Student: How can a minibinder cover exposed hydrophobic side chains while accommodating the charges around them? That is the problem on this bacterial Hpt domain-containing protein.

Target: MIGGDISADQVPLIDHEKLDAVKELAEPGDADGFFRDLVELFFSRVPILIGEMVDANAKGDPVAVSKSAHTLKGTAGNLGAIRVMKLAESLETLGRSGSLDTMSQLLSEIESAFVLSKAELENNMTIPM

Starting binder: MTRRERIYNKLLEMRERLEEDLAEVQRELEEDPENARAYRASIGLIREILRYVNRQIRKVAAQ

Structure prediction before any mutation:
Amino acid sequence: MIGGDISADQVPLIDHEKLDAVKELAEPGDADGFFRDLVELFFSRVPILIGEMVDANAKGDPVAVSKSAHTLKGTAGNLGAIRVMKLAESLETLGRSGSLDTMSQLLSEIESAFVLSKAELENNMTIPM
Amino acid sequence: MTRRERIYNKLLEMRERLEEDLAEVQRELEEDPENARAYRASIGLIREILRYVNRQIRKVAAQ
Repeated sequence: MIGGDISADQVPLIDHEKLDAVKELAEPGDADGFFRDLVELFFSRVPILIGEMVDANAKGDPVAVSKSAHTLKGTAGNLGAIRVMKLAESLETLGRSGSLDTMSQLLSEIESAFVLSKAELENNMTIPM
Repeated sequence: MTRRERIYNKLLEMRERLEEDLAEVQRELEEDPENARAYRASIGLIREILRYVNRQIRKVAAQ
């Protein structure tokens, strides 16, 4: 369960207004270039950050989880991947508290949210990954 | 303000936030080398995003 009254599955995978704002940062005729570069980076690097959090959790190091979660939160927010962002915020908060309670469940949830978010982002691209 | 100027300003804002995040993580790495692998993964990601943002800034400025 994620913070208070709102579970992660009630949060949309993608904030399409934010996603469109990111697409607008590209020039006409280059929209797929800048946007595609950021999306591809997200796809390639988020599993690495999740893996680092999984390793840190296995070592009993919640502070290390919180640091990777902070970066993931910012990166997901940049693309409007708001479900991943909210889960990363929960992981960051839990890790900063020094607790590992429910950490494995949150990690499972963010991994699932990433897979679903990736699929939705791929459907929004002009050129498939 | 023109559309080009809006885009340019938003890219500069994005760069500034990313540069602040990078400096923070680099400081944390210096203070906590036992978690260097996690910090380096974060630093790498932020630097990659900055590279794309800086390239986009140059494209917009050249128009």

Tutor: The binder meets that mixed surface with two helices. Every structure and binding effect discussed here is computed, not measured.

Student: Binder E48 touches target L41 and forms a salt bridge with target R45. What does E48→Q do?

Tutor: It comes out far ahead in the prediction and becomes the current lead. Glutamine gives up the bridge but stays against L41, where a neutral group is probably cheaper to bury.

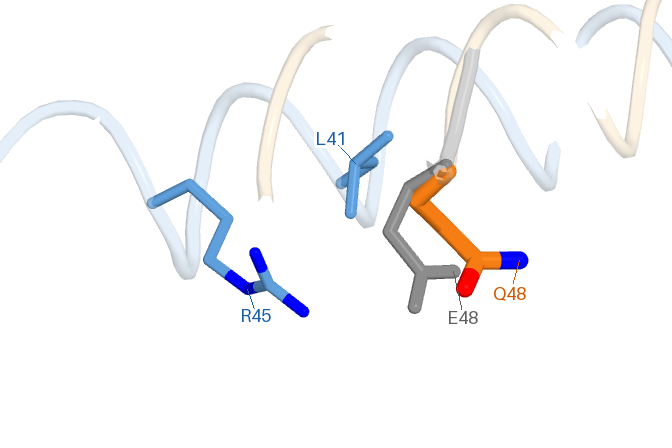
E48→Q beside target L41 and R45, with the old side chain gray, the new orange and target residues blue. Here and below, any dashes link polar atoms that lie close in one sampled model; only those that persist from model to model count as bonds in the text.

Student: What about L11→I/N35→D/Y52→P/V53→I? Binder L11, Y52 and V53 share target F34, while N35 hydrogen-bonds to target D61.

Tutor: That variant comes out far behind. I11 loses F34, D35 puts a like charge near D61, and proline probably distorts the second helix. Any of these could matter.

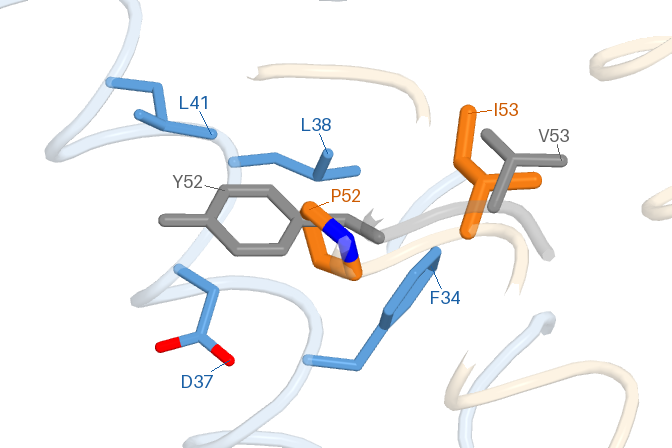
Y52→P/V53→I near target F34, D37, L38 and L41.

Student: And I7→M/E28→D/Q48→L/R55→P? The old residues meet target L25, K67, L41 and D37, respectively.

Tutor: The prediction puts it far behind. The first three keep their partners, but P55 loses the salt bridge to D37. Binder L11 and V53 also leave target F34, perhaps because proline disturbs the helix.

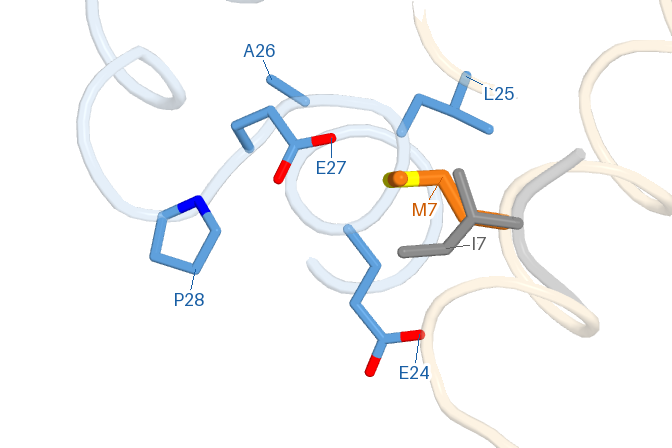
I7→M near target L25 and A26.

Student: Take L11→A/D21→E. L11 rests on target L25 and F34, while D21 grazes target H70.

Tutor: It falls far behind. E21 stays peripheral, and A11 hardly reaches L25 and loses F34, likely leaving a gap in the hydrophobic packing.

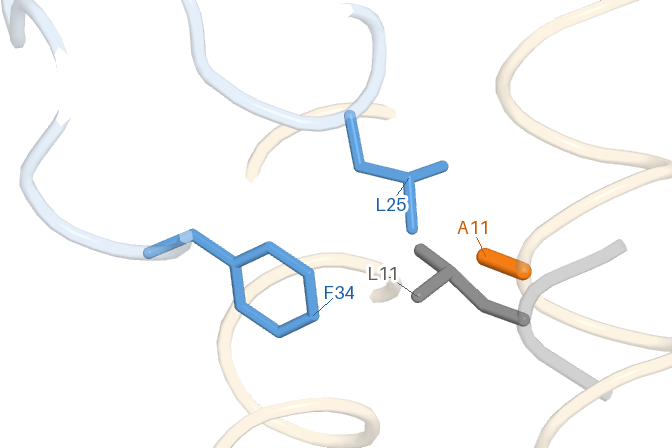
L11→A with target L25 and F34.

Student: In the current lead, M14 lies against target N78. How does M14→F fare?

Tutor: It comes out behind in the prediction. The ring still meets N78, so the contacts offer no clear explanation.

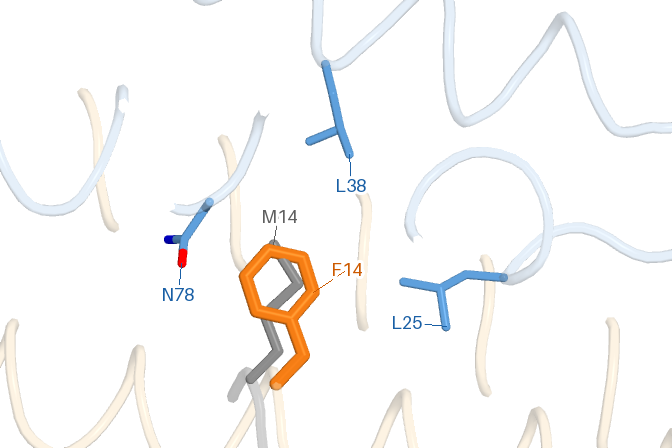
M14→F among target L25, L38 and N78.

Student: What of I49→L/Q56→N? I49 skims target L38, L41 and T75; Q56 touches target F34 and hydrogen-bonds to the target's L25 backbone.

Tutor: This pair lands far behind, although L49 settles against L41 and N56 keeps both contacts. Binder L11 loses L25, so altered side-chain shapes may disturb the nearby fit.

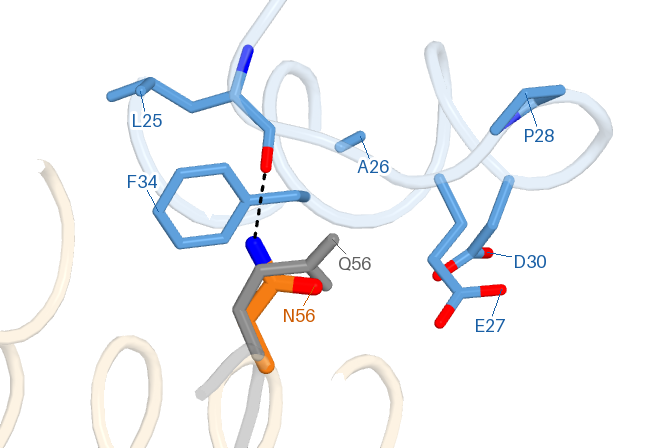
Q56→N near target L25 and F34.

Student: Consider M14→N/A38→V/L45→Q/Y52→V. On the target, M14 meets N78, A38 meets E52, and both L45 and Y52 cover L41.

Tutor: In the prediction it comes out far behind. Q45 gains a hydrogen bond to target T75, but neither it nor V52 covers L41. N14 leaves N78, and V38 moves to target K67 and S68. Lost hydrophobic packing is a plausible cost.

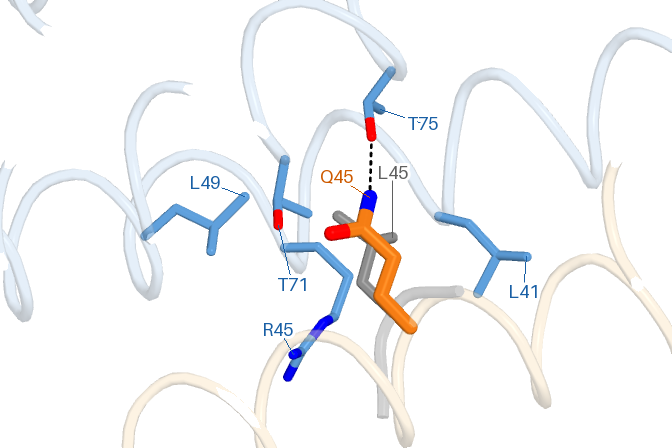
L45→Q among target L41, R45 and T75.

Student: Loop residue N35 hydrogen-bonds to target D61. What happens with N35→W?

Tutor: It ends up far behind. Tryptophan lies against target D61 and A64 without that bond, and its bulk may explain why binder E28 and R37 lose packing too.

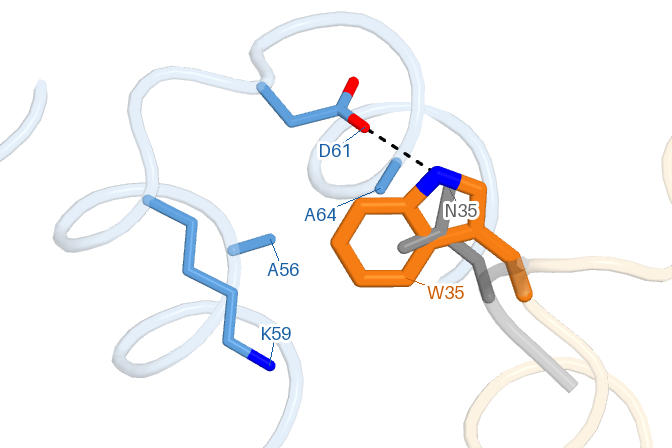
N35→W beside target D61 and A64.

Student: And A38→M, where alanine touches target E52?

Tutor: It comes out about level, so the current lead stays. Methionine additionally reaches target M53, A64 and S68, while binder S42 switches its hydrogen bond from target T71 to S68. More contact brings no evident predicted gain.

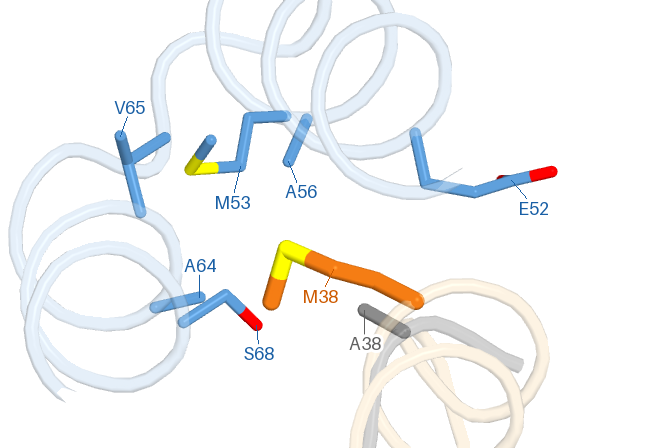
A38→M among target E52, M53, A64 and S68.

Student: How about V25→I/V53→P? V25 brushes target T71, and V53 sits against target F34.

Tutor: That comes out far behind. The binder shifts, with I25 meeting target R45 and P53 scarcely reaching F34. Proline lacks the backbone hydrogen a helix uses for bonding, which may explain the movement.

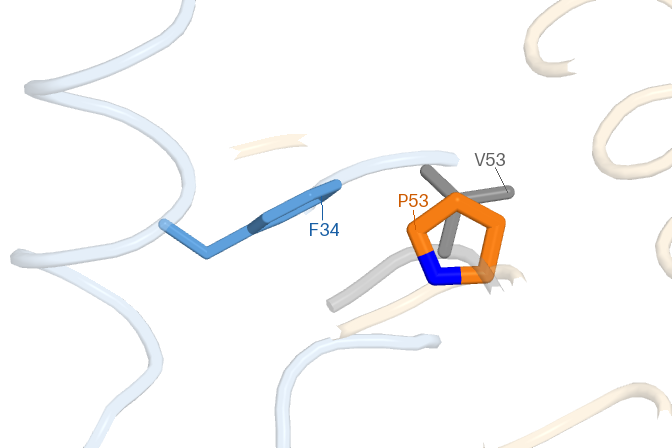
V53→P near target F34, with the old binder laid onto the new pose.

Student: I7 leans on target L25. What does I7→H give?

Tutor: A variant far behind in the prediction, despite new hydrogen bonds to the backbone of target E24 and L25. These may not repay the cost of taking a polar ring out of water.

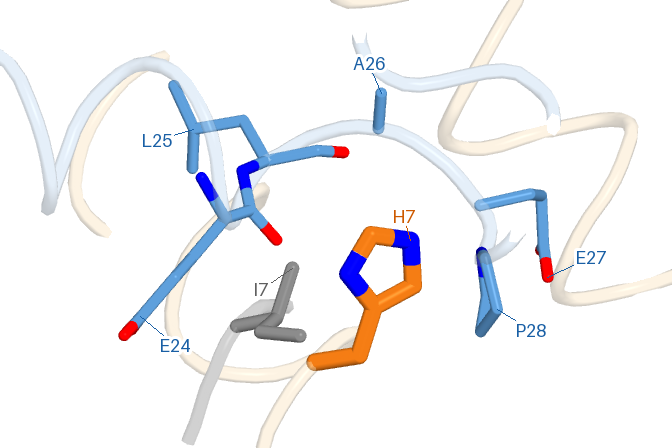
I7→H beside target E24, L25 and A26.

Student: What about N35→D/R37→K/Q56→E/Q63→R? The first three bond to the target's D61, E52 and L25 backbone, respectively; Q63 has no lasting partner.

Tutor: It comes out far behind. K37 loses its salt bridge, R63 remains free, and D35 and E56 trade hydrogen bonds for likely repulsion from target D61 and D30.

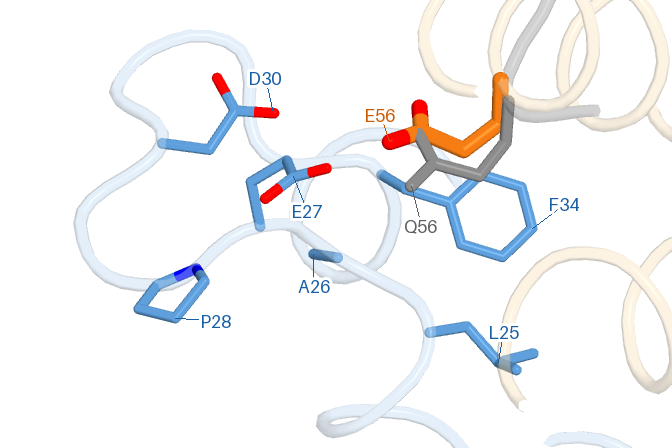
Q56→E near target L25, D30 and F34.

Student: And I49→Q/Y52→I? I49 makes only glancing contacts, while Y52 covers target F34, D37, L38 and L41.

Tutor: The pair comes out ahead in the prediction and becomes the current lead. Q49 meets L41 and hydrogen-bonds to target T75 and N78, while I52 keeps F34, D37 and L38. Glutamine may suit this partly polar spot, but neither mutation is tested alone.

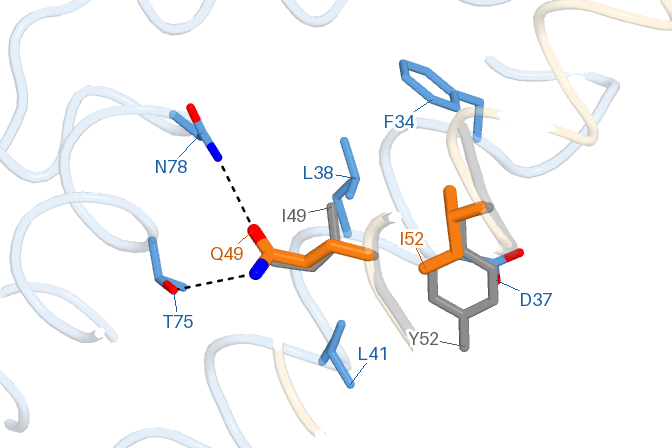
I49→Q/Y52→I with target F34, L38, L41, T75 and N78.

Student: How does I7→L/Y39→N compare? The old residues rest on target L25 and K67, respectively.

Tutor: It comes out behind. L7 keeps L25, but N39 hardly reaches K67, and binder Q49 loses its bond to target N78. Removing the ring from beside the lysine may contribute.

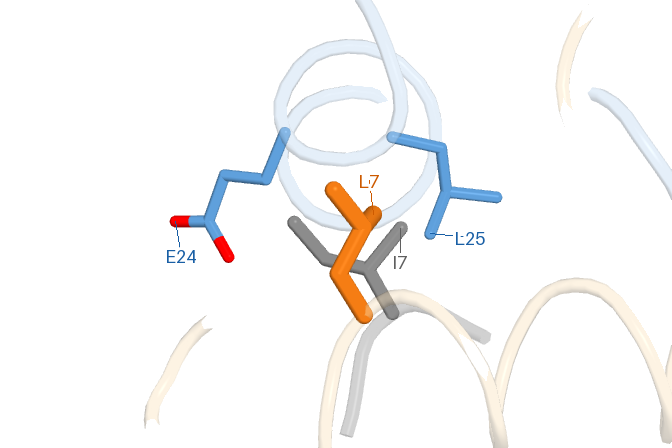
I7→L beside target E24 and L25.

Student: Take M14→F/E28→N/E30→A/E34→K. M14 now touches target L38 and N78, E28 pairs with target K67, and the other two lack steady partners.

Tutor: This variant comes out ahead, making it the current lead. F14 keeps both contacts, N28 touches K67 without the salt bridge, and K34 bridges to target D61, though binder Q49 loses its bond to N78. Since M14→F alone falls behind in an earlier background, the charge changes may be responsible.

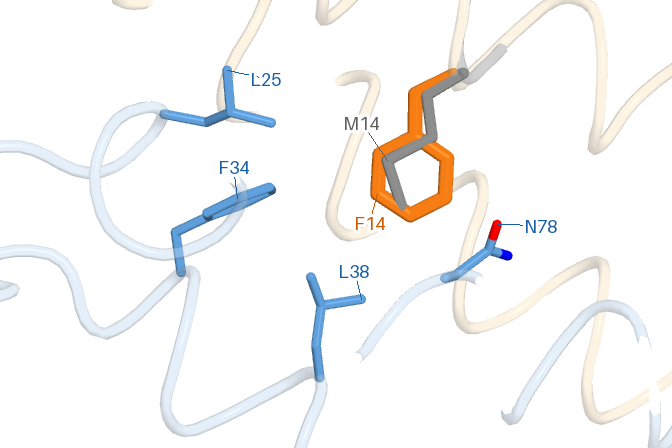
M14→F among target L25, F34, L38 and N78.

Student: What of I7→Q/L18→Y/N35→A/Q56→E? On the target, I7 touches L25, L18 grazes N78, N35 bonds to D61, and Q56 bonds to D32 and the L25 backbone.

Tutor: The prediction places it far behind. Q7 gains a backbone bond and Y18 stays marginal, while A35 loses D61. E56 bonds to the backbone of target E27 instead, but probably suffers repulsion from that acid and target D30.

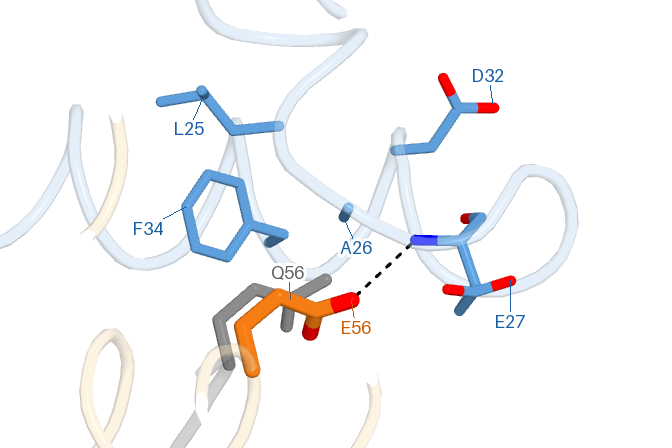
Q56→E near target L25, E27, D32 and F34.

Student: And Q48→K/Q49→I/I52→Y/Q56→R? Q48 and Q49 touch target L41, Q48 also bonds to target R45, and I52 and Q56 meet target F34.

Tutor: It comes out behind in the prediction. K48 and R56 form salt bridges with target D37 and E27, I49 keeps L41, and Y52 reaches target D30. However, the binder shifts, taking its I7 off target L25 and its L11 off F34, which may outweigh the gains.

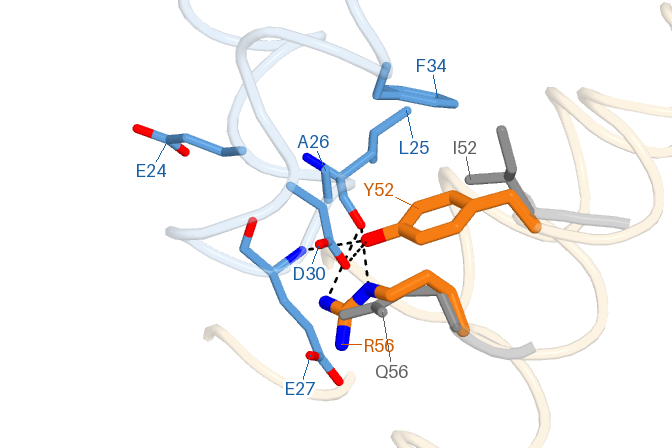
I52→Y/Q56→R near target L25, E27, D30 and F34, with the old binder laid onto the new pose.

Student: Which design is best overall?

Tutor: The one carrying M14→F/E28→N/E30→A/E34→K/E48→Q/I49→Q/Y52→I. It comes out far ahead of the start, with a confidently predicted interface.

Its sequence: MTRRERIYNKLLEFRERLEEDLAEVQRNLAEDPKNARAYRASIGLIRQQLRIVNRQIRKVAAQ

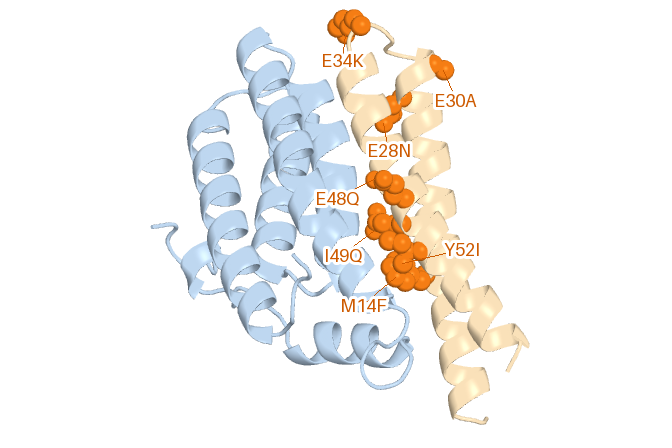
The final complex, with the target pale blue, the binder pale orange and side chains that differ from the start as orange spheres.

Student: So what does this target want from a binder?

Tutor: The predictions favor hydrophobic side chains at binder positions 7, 11, 45 and 52, covering target L25, F34, L38 and L41. Beside that patch they favor neutral glutamine, most clearly at 48 and, on evidence from combined mutations, at 49 and 56. Toward the binder's loop, the favored design offers N35 and K34 to target D61, R37 to target E52, and Y39 to target K67.

They disfavor histidine at binder position 7 and tryptophan at 35. Combined mutations also argue against proline in the second helix, acids at 35 and 56, and new polar bonds bought at the expense of hydrophobic packing.